Minibinder mutants against a Bacillus DUF3600 domain-containing protein

The target was a DUF3600 domain-containing protein from Bacillus.

Target sequence: MTLETYMRFNAKLSEAKDEMDSKEYEEFTKELKKLTNAKFAYGDSNGNIDYDQLLPAKKEELKKVVMELHPYFDKLNGHKSSKEVLTPKEYEQYMEALMSYQTVLVKTKSSGGITIEEVPEAYKERFIKAEQFMEYVNEKVQ

Starting binder sequence: SRFKRELRNKLEYILKNKGKKAFYKKAKKVYNKIVNSDDPDADEYKDEFFDVMLEFIPVVFPGWLIILLFYQ

Predicted complex (target, then binder):
């Protein structure tokens, strides 16, 4: 985690408290707590979750949490809802792209912002495809 | 609450003086005590524990999840 990413995340949490009504904020923090619980329940000794190593039921559980959270972050970033602008199939693809990108970050022990040269050869194609789909979605939600 | 305040103060001290690894180790111990407890208030302590964890986002959430959700 970089200091910049920490500051950006804390700023978004503060915005959420100001911009959401109390019921919406309660639901948002309930979903955030599910990610925190996953860290302590499924994380390794450093608290990292290796998505590829999770049993299928746990993979689906974690993906579902991210799918529920993402509209809140779309709103906080001033984006159109990716859930609304994408078909249900495309939204599932987007979540798979995010999980694939995360998997590469875990394998490279990166906290984000890696270059293709840093990606192990076995994961390069998976990383490129995930990044391309994430960019497609990013263009649609502007 | 007294539980949240004491937990927050302890974890803040550890983070500043011993670093992230020690912070996580202590937080994990507290989590395990709560989830293994027979205390009828255990669910409330668990919720309070996670309220405190939200105050320490950079240590608690993996950086990759935060980055993916925020989308740079």

All structures and effects on binding described here were computed, and none was measured.

Mutant 1. Y31H+F70I ranked worse than the starting binder, which remained the template (the best design so far). Binder Tyr31, in helix 2, had hydrogen-bonded to target Asn37 and rested against Phe40. Binder Phe70, in the C-terminal tail, had lain among target Arg8, Phe9, Lys12 and Phe73. Both replacements were smaller and may have covered these surfaces less well, but the mutant could not be placed reliably, so its contacts were unknown.

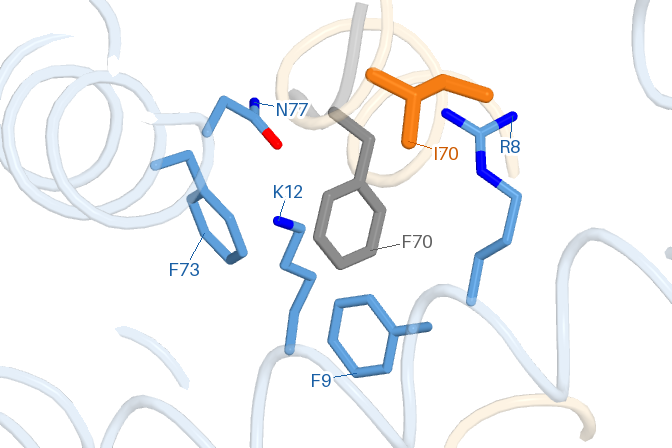
F70I, with the mutant laid onto the template's pose, near target Arg8, Phe9, Lys12 and Phe73 (old side chain gray, new one orange, target residues blue). Only one of the repeated predictions is pictured each time, with dashes for its possible hydrogen bonds; a bond that most other predictions lack is treated as absent in the text.

Mutant 2. With A27I+L68I, computed binding fell sharply and the template was kept. Binder Ala27, in helix 2, had touched target Phe40, and Leu68, in helix 4, had contacted target Leu98, Tyr101 and Gln102. Isoleucine adds bulk at the first site and moves a branch closer to the backbone at the second. Either could have disturbed the fit, though no dependable pose emerged to show it.

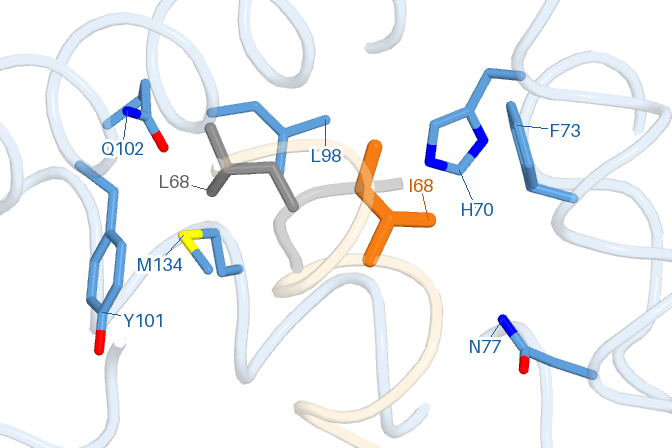
L68I with target Leu98, Tyr101, Gln102 and nearby residues.

Mutant 3. P62E ranked better and became the template. Binder Pro62, in the loop between helices 3 and 4, had only grazed target Lys39 and Gly47. Glutamate hydrogen-bonded to the backbone of target Met1 and reached Ser111, while binder Trp64 picked up target Leu62 and binder Tyr71 picked up target Tyr101. The benefit may have come from the new bond, or from a more flexible loop that let helix 4 resettle.

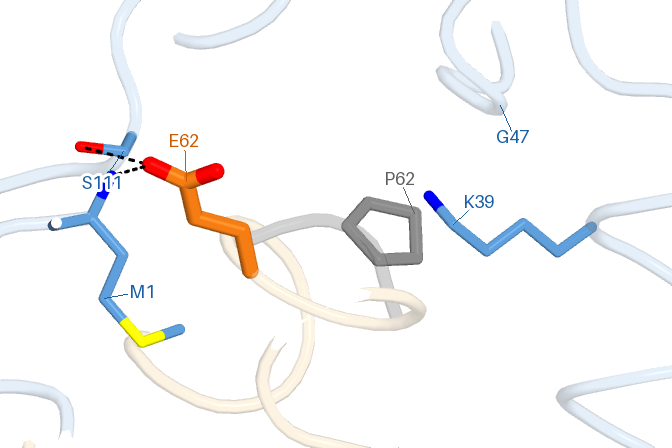
P62E with target Met1, Lys39, Gly47 and Ser111.

Mutant 4. E62Q+I66L gave a predicted loss and was dropped. Binder Gln62 still touched target Met1 but lacked the glutamate's hydrogen bond and its contact with Ser111. In helix 4, Leu66 kept target Ser111 but not Gly112, and neighboring Ile67 left target Leu98. A neutral amide is a weaker hydrogen-bond acceptor than a carboxylate, which may have mattered, although the mutations were not tested separately.

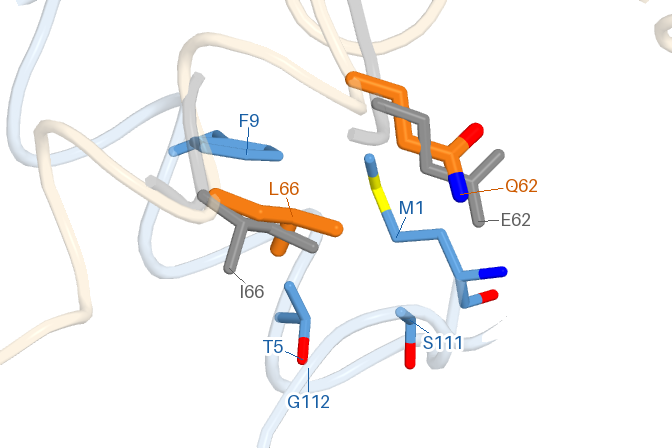
E62Q and I66L with target Met1, Ser111 and Gly112.

Mutant 5. V60W+F61V, in helix 3, ranked far worse and was not kept. Binder Trp60 preserved the backbone hydrogen bond to target Lys39 and added Thr36. However, Val61 gave up the phenylalanine's contacts with target Leu35 and Thr36, meeting Met1 and Phe9 instead. The bond from binder Glu62 to target Met1 also disappeared. Moving the large ring one position along the helix apparently did not replace the original packing.

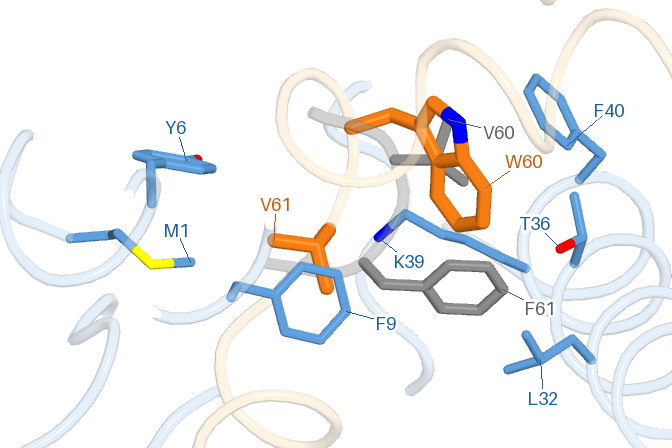
V60W and F61V with target Met1, Phe9, Thr36 and Lys39.

Mutant 6. Computed binding went down with L54V+Q72E, leaving the template unchanged. Binder Leu54, in helix 3, had fitted against target Thr29, Leu32 and Lys33, and the shorter valine no longer reached Leu32. Binder Tyr31 also lost its bond to target Asn37. Residue 72, at the binder's C-terminus, made only glancing contact before and after, so the lost hydrophobic reach at 54 seemed the likelier cause.

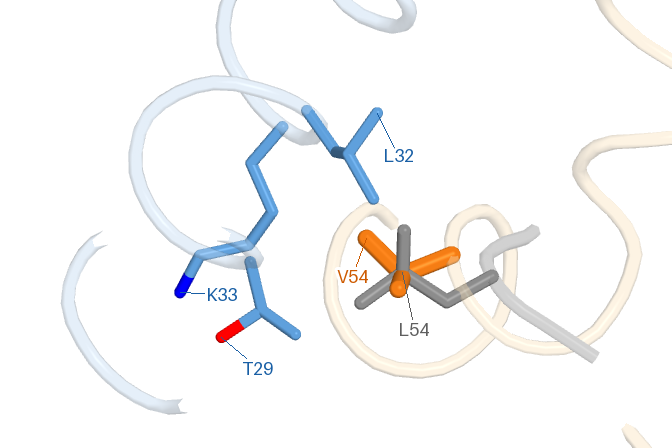
L54V with target Thr29, Leu32 and Lys33.

Mutant 7. I66E+L69F, in helix 4, was predicted to boost binding and became the template. Binder Phe69 kept the leucine's contacts with target Phe9, Lys12 and Phe73 and extended to Leu76. It also lay against target Asn77, though without the former backbone hydrogen bond. Binder Glu66 met target Leu105 in place of Ser111 and Gly112. A larger ring plausibly suited this aromatic patch, but the gain belonged to the pair.

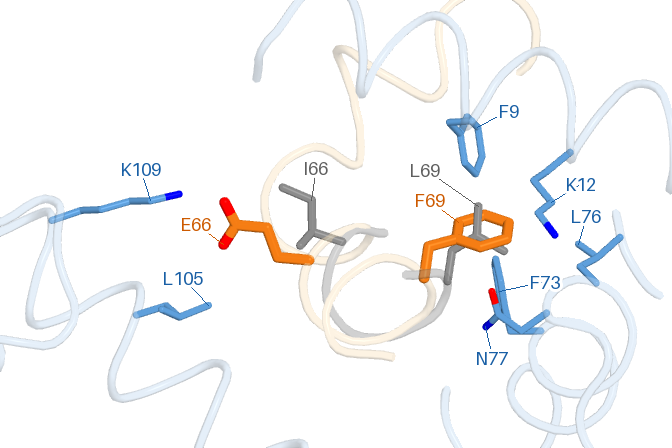
I66E and L69F with target Phe9, Lys12, Phe73, Leu76 and Leu105.

Mutant 8. I67V left computed binding about level and was not adopted. One methyl group shorter, this helix 4 residue still touched target Leu98 and Gln102 but not Tyr101. Binder Leu68 also lost a backbone hydrogen bond to target Asn77. Neither contact appeared essential.

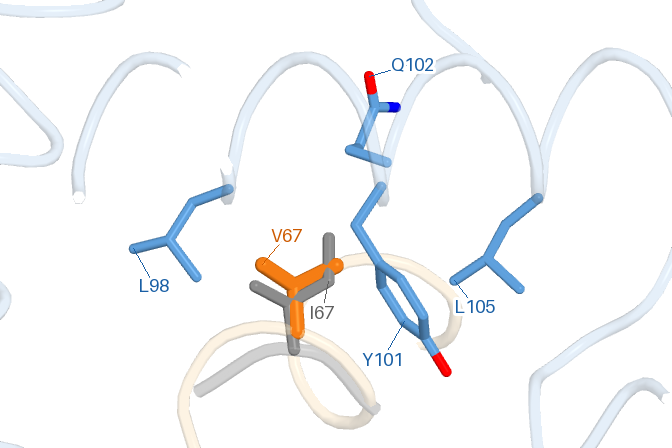
I67V with target Leu98, Tyr101 and Gln102.

Mutant 9. K28R+L54M brought a large predicted loss, and the template stood. Binder Arg28, in helix 2, kept the lysine's hydrogen bond to the backbone of target Phe40 and added bonds at Lys39 and Asp44. Binder Met54 touched target Thr29, Leu32 and Lys33, just as leucine had. The visible losses lay elsewhere: binder Tyr24 and Tyr31 lost their hydrogen bonds to target Lys39 and Asn37, and binder Asp47 lost its salt bridge to target Lys33.

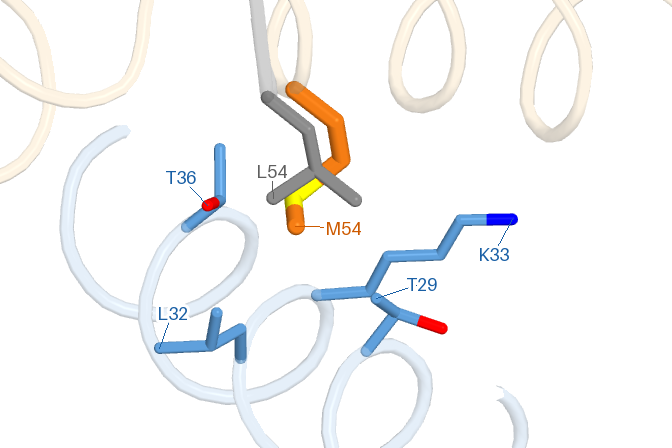
L54M with target Thr29, Leu32, Lys33 and Thr36.

Mutant 10. K28R alone ranked about the same as the template and was not carried forward. Arginine again bonded to the backbone of target Lys39, Phe40 and Asp44, while binder Tyr24 again lost its bond to Lys39, perhaps an even trade. This pointed to L54M, alone or in combination, as the source of the previous loss. Methionine may have reached the same neighbors as leucine without matching its shape.

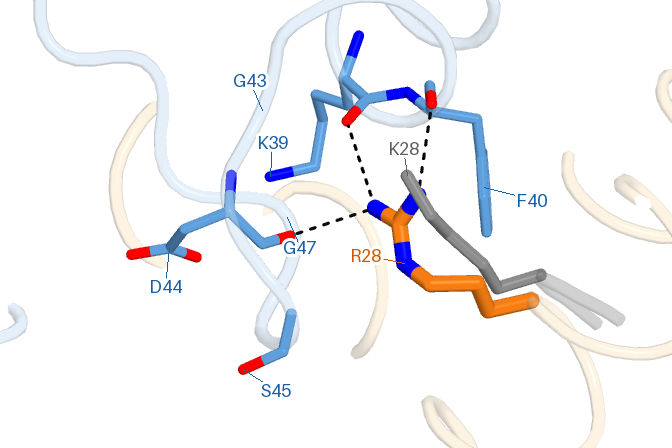
K28R with target Lys39, Phe40 and Asp44.

Mutant 11. L54D+F69T was predicted to diminish binding greatly and was discarded. Binder Asp54 left target Thr29 and Leu32 and only brushed Lys33, forming no salt bridge despite its charge. Binder Thr69 lost target Phe73 and Leu76 and scarcely reached Phe9, Lys12 and Asn77. The bridge from binder Asp47 to target Lys33 went too. Small polar side chains probably left both hydrophobic patches poorly covered.

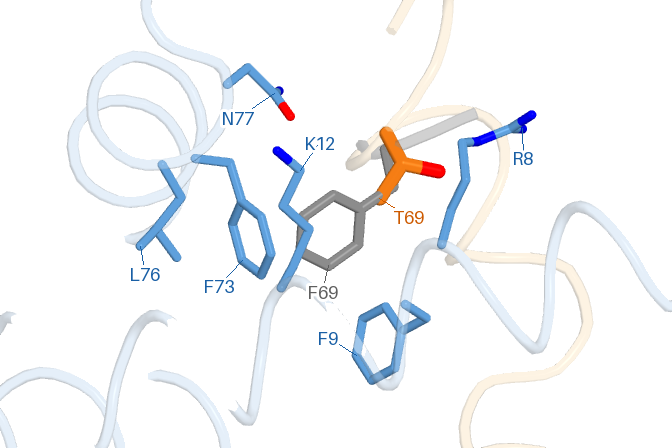
F69T with target Phe9, Lys12, Phe73, Leu76 and Asn77.

Mutant 12. I57M+F69Y made little difference to computed binding, so the template stayed. In helix 3, binder Met57 reached beyond target Phe9 to Leu13, Leu32 and Phe73. Binder Tyr69 retained the phenylalanine's contacts and made a backbone hydrogen bond to target Asn77, as binder Leu68 lost its own. Both sites seemed to tolerate similar chemistry, but the extra contacts brought no net gain.

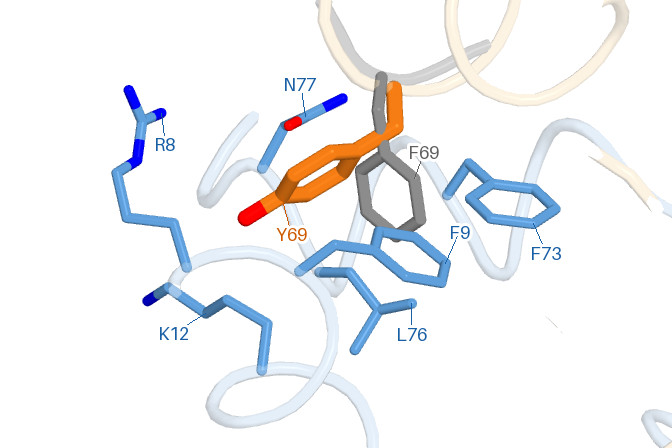
F69Y with target Phe9, Lys12, Phe73, Leu76 and Asn77.

Mutant 13. M53E+L68I ranked far worse and was set aside. Binder Met53, in helix 3, had lain against target Thr36 and Phe40, where a charged glutamate would be costly to bury. In this template, binder Leu68 had contacted target His70 and Phe73. The mutant's pose was too uncertain to interpret. L68I had now accompanied a large predicted loss twice, but never on its own.

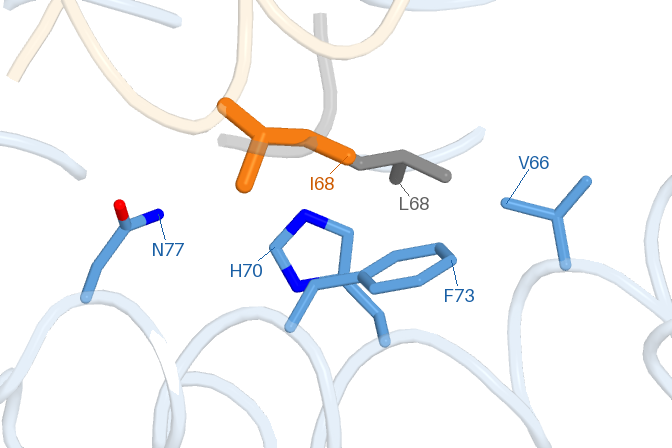
L68I with target Val66, His70, Phe73 and Asn77.

Mutant 14. D51E+I57K, both in helix 3, gave a predicted loss and did not replace the template. Binder Asp51 had formed a salt bridge with target Lys33, whereas the longer glutamate hardly met it, and the bridge from binder Asp47 vanished as well. Binder Lys57 left target Phe9 for Leu13 and Leu32. Losing the charge pairs and placing a charge among leucines could each have contributed.

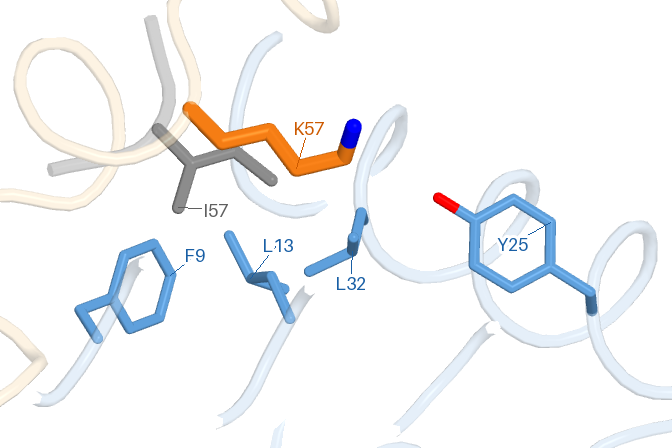
I57K with target Phe9, Leu13, Tyr25 and Leu32.

Mutant 15. Computed binding went up with F50L+P58D, which became the template. In helix 3, binder Leu50 kept the phenylalanine's contacts with target Lys33, Thr36 and Asn37. Binder Asp58 hydrogen-bonded to target Tyr6, which proline's side chain could not do, and touched Asn10 instead of Phe9. Binder Lys46 gained a hydrogen bond to target Asn37 and binder Tyr31 settled against it, although helix 4 shed some contacts. The slimmer leucine may have made room around Asn37, and removing proline may have eased the helix, but neither mutation was isolated.

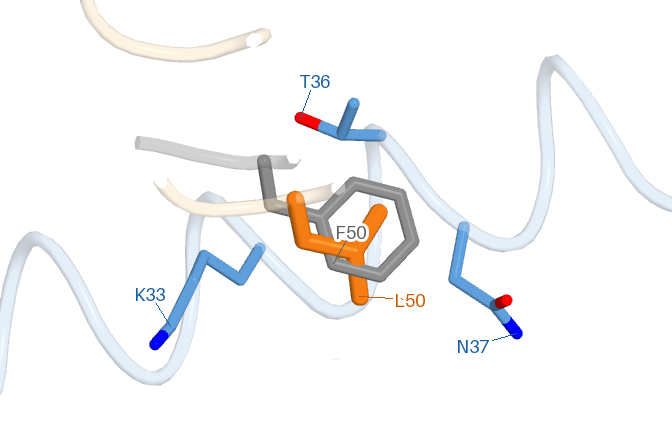
F50L with target Lys33, Thr36 and Asn37.

Mutant 16. L50R+Q72M produced a steep predicted loss and was rejected. Binder Arg50 hydrogen-bonded to target Asn37 but left Thr36, and binder Lys46 lost its own bond to Asn37. Binder Met72 found no stable partner, whereas glutamine had bonded to target His79. The whole pose shifted. A positive charge beside target Lys33 may have been unfavorable, though the change in the tail could also have mattered.

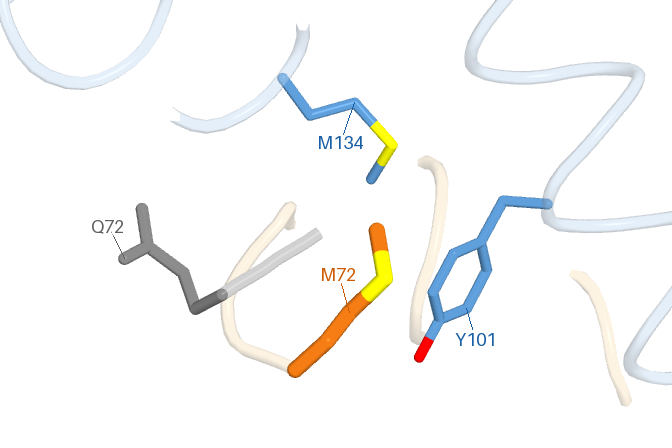
Q72M, with the old binder laid onto the new pose, near target Tyr101 and Met134.

Mutant 17. L65H was predicted to be roughly neutral and was not retained. Binder Leu65, in helix 4, had rested on target Phe9, while histidine only skimmed Thr5 and Phe9. Binder Phe69 gained contact with Phe9, and binder Ile67 exchanged target Tyr101 and Leu105 for Gln102. Helix 4 seemed able to adjust and compensate.

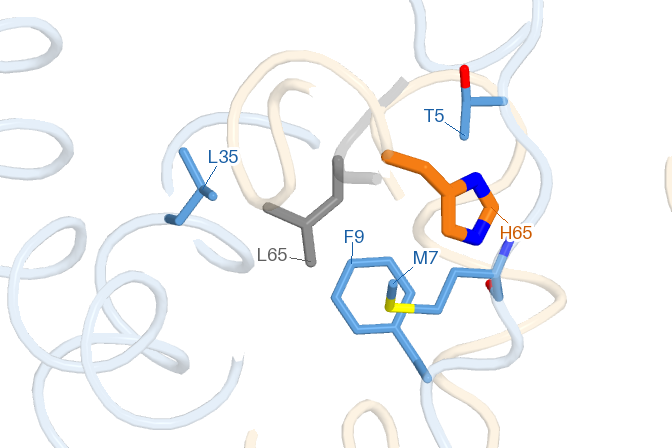
L65H with target Thr5, Met7, Phe9 and Leu35.

Mutant 18. K21L+L54R ranked far worse, and the template was unchanged. Binder Lys21, in helix 2, had been only marginally in touch with target Asn46, whereas Leu54 had sat against target Thr29, Leu32 and Lys33. No trustworthy pose was obtained. Arginine at 54 was the more plausible cause, since it would bring a bulky positive group to a hydrophobic site next to a lysine.

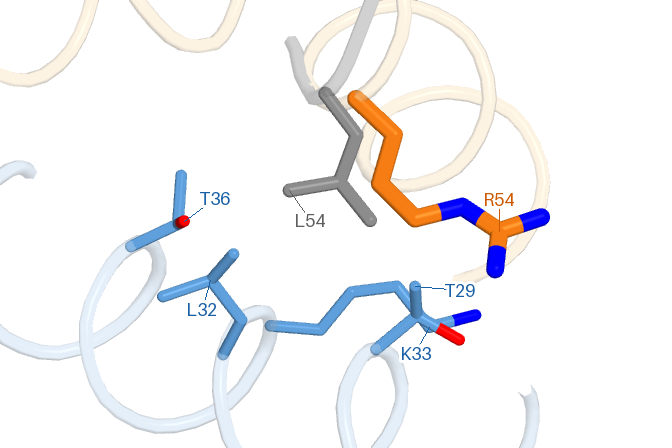
L54R, with the mutant laid onto the template's pose, near target Thr29, Leu32, Lys33 and Thr36.

The best design overall was mutant 15, which carried F50L+P58D+P62E+I66E+L69F. It ranked far better than the starting binder, and its interface was predicted with confidence.

Final binder sequence: SRFKRELRNKLEYILKNKGKKAFYKKAKKVYNKIVNSDDPDADEYKDEFLDVMLEFIDVVFEGWLEILFFYQ

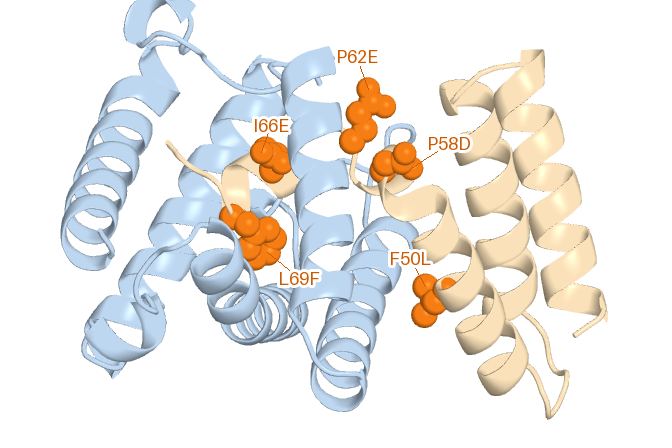
The whole final complex, with the target pale blue, the binder pale orange and the side chains that differ from the start as orange spheres.

The predictions favored a hydrophobic face on binder helix 3, with Leu50, Met53, Leu54, Ile57 and Phe61 covering target Phe9, Leu13 and the stretch from Thr29 to Phe40. Leucine at 54 looked especially important, as every mutant with valine, methionine, aspartate or arginine there ranked worse. Binder Tyr24, Ala27, Tyr31, Phe49 and Val60 surrounded target Phe40. Polar residues flanked this core: binder Asp47 and Asp51 paired with target Lys33, Tyr31 and Lys46 bonded to target Asn37, Asp58 bonded to target Tyr6, and lysine or arginine at 28 bonded to the backbone of target Phe40.

In helix 4 and the tail, the predictions favored phenylalanine or tyrosine at binder 69, with Phe70 beside it, against the region around target Phe73. Binder Trp64, Ile67 and Leu68 covered the stretch from target Leu98 to Leu105, and positions 65 and 67 each tolerated a substitution. Contacts here moved between templates and were less certain. Glu62 gave a predicted gain on its own, yet was absent from the final interface, while Glu66 ended up at target Thr5 and Phe9.

The predictions disfavored charged side chains at binder 50, 53, 54 and 57, small ones at 61 and 69, and isoleucine at 68, although all of these were tested alongside a second mutation. Extra contacts alone did not ensure a predicted gain, and several lower-ranking mutants had lost a salt bridge to target Lys33 or a hydrogen bond to target Asn37.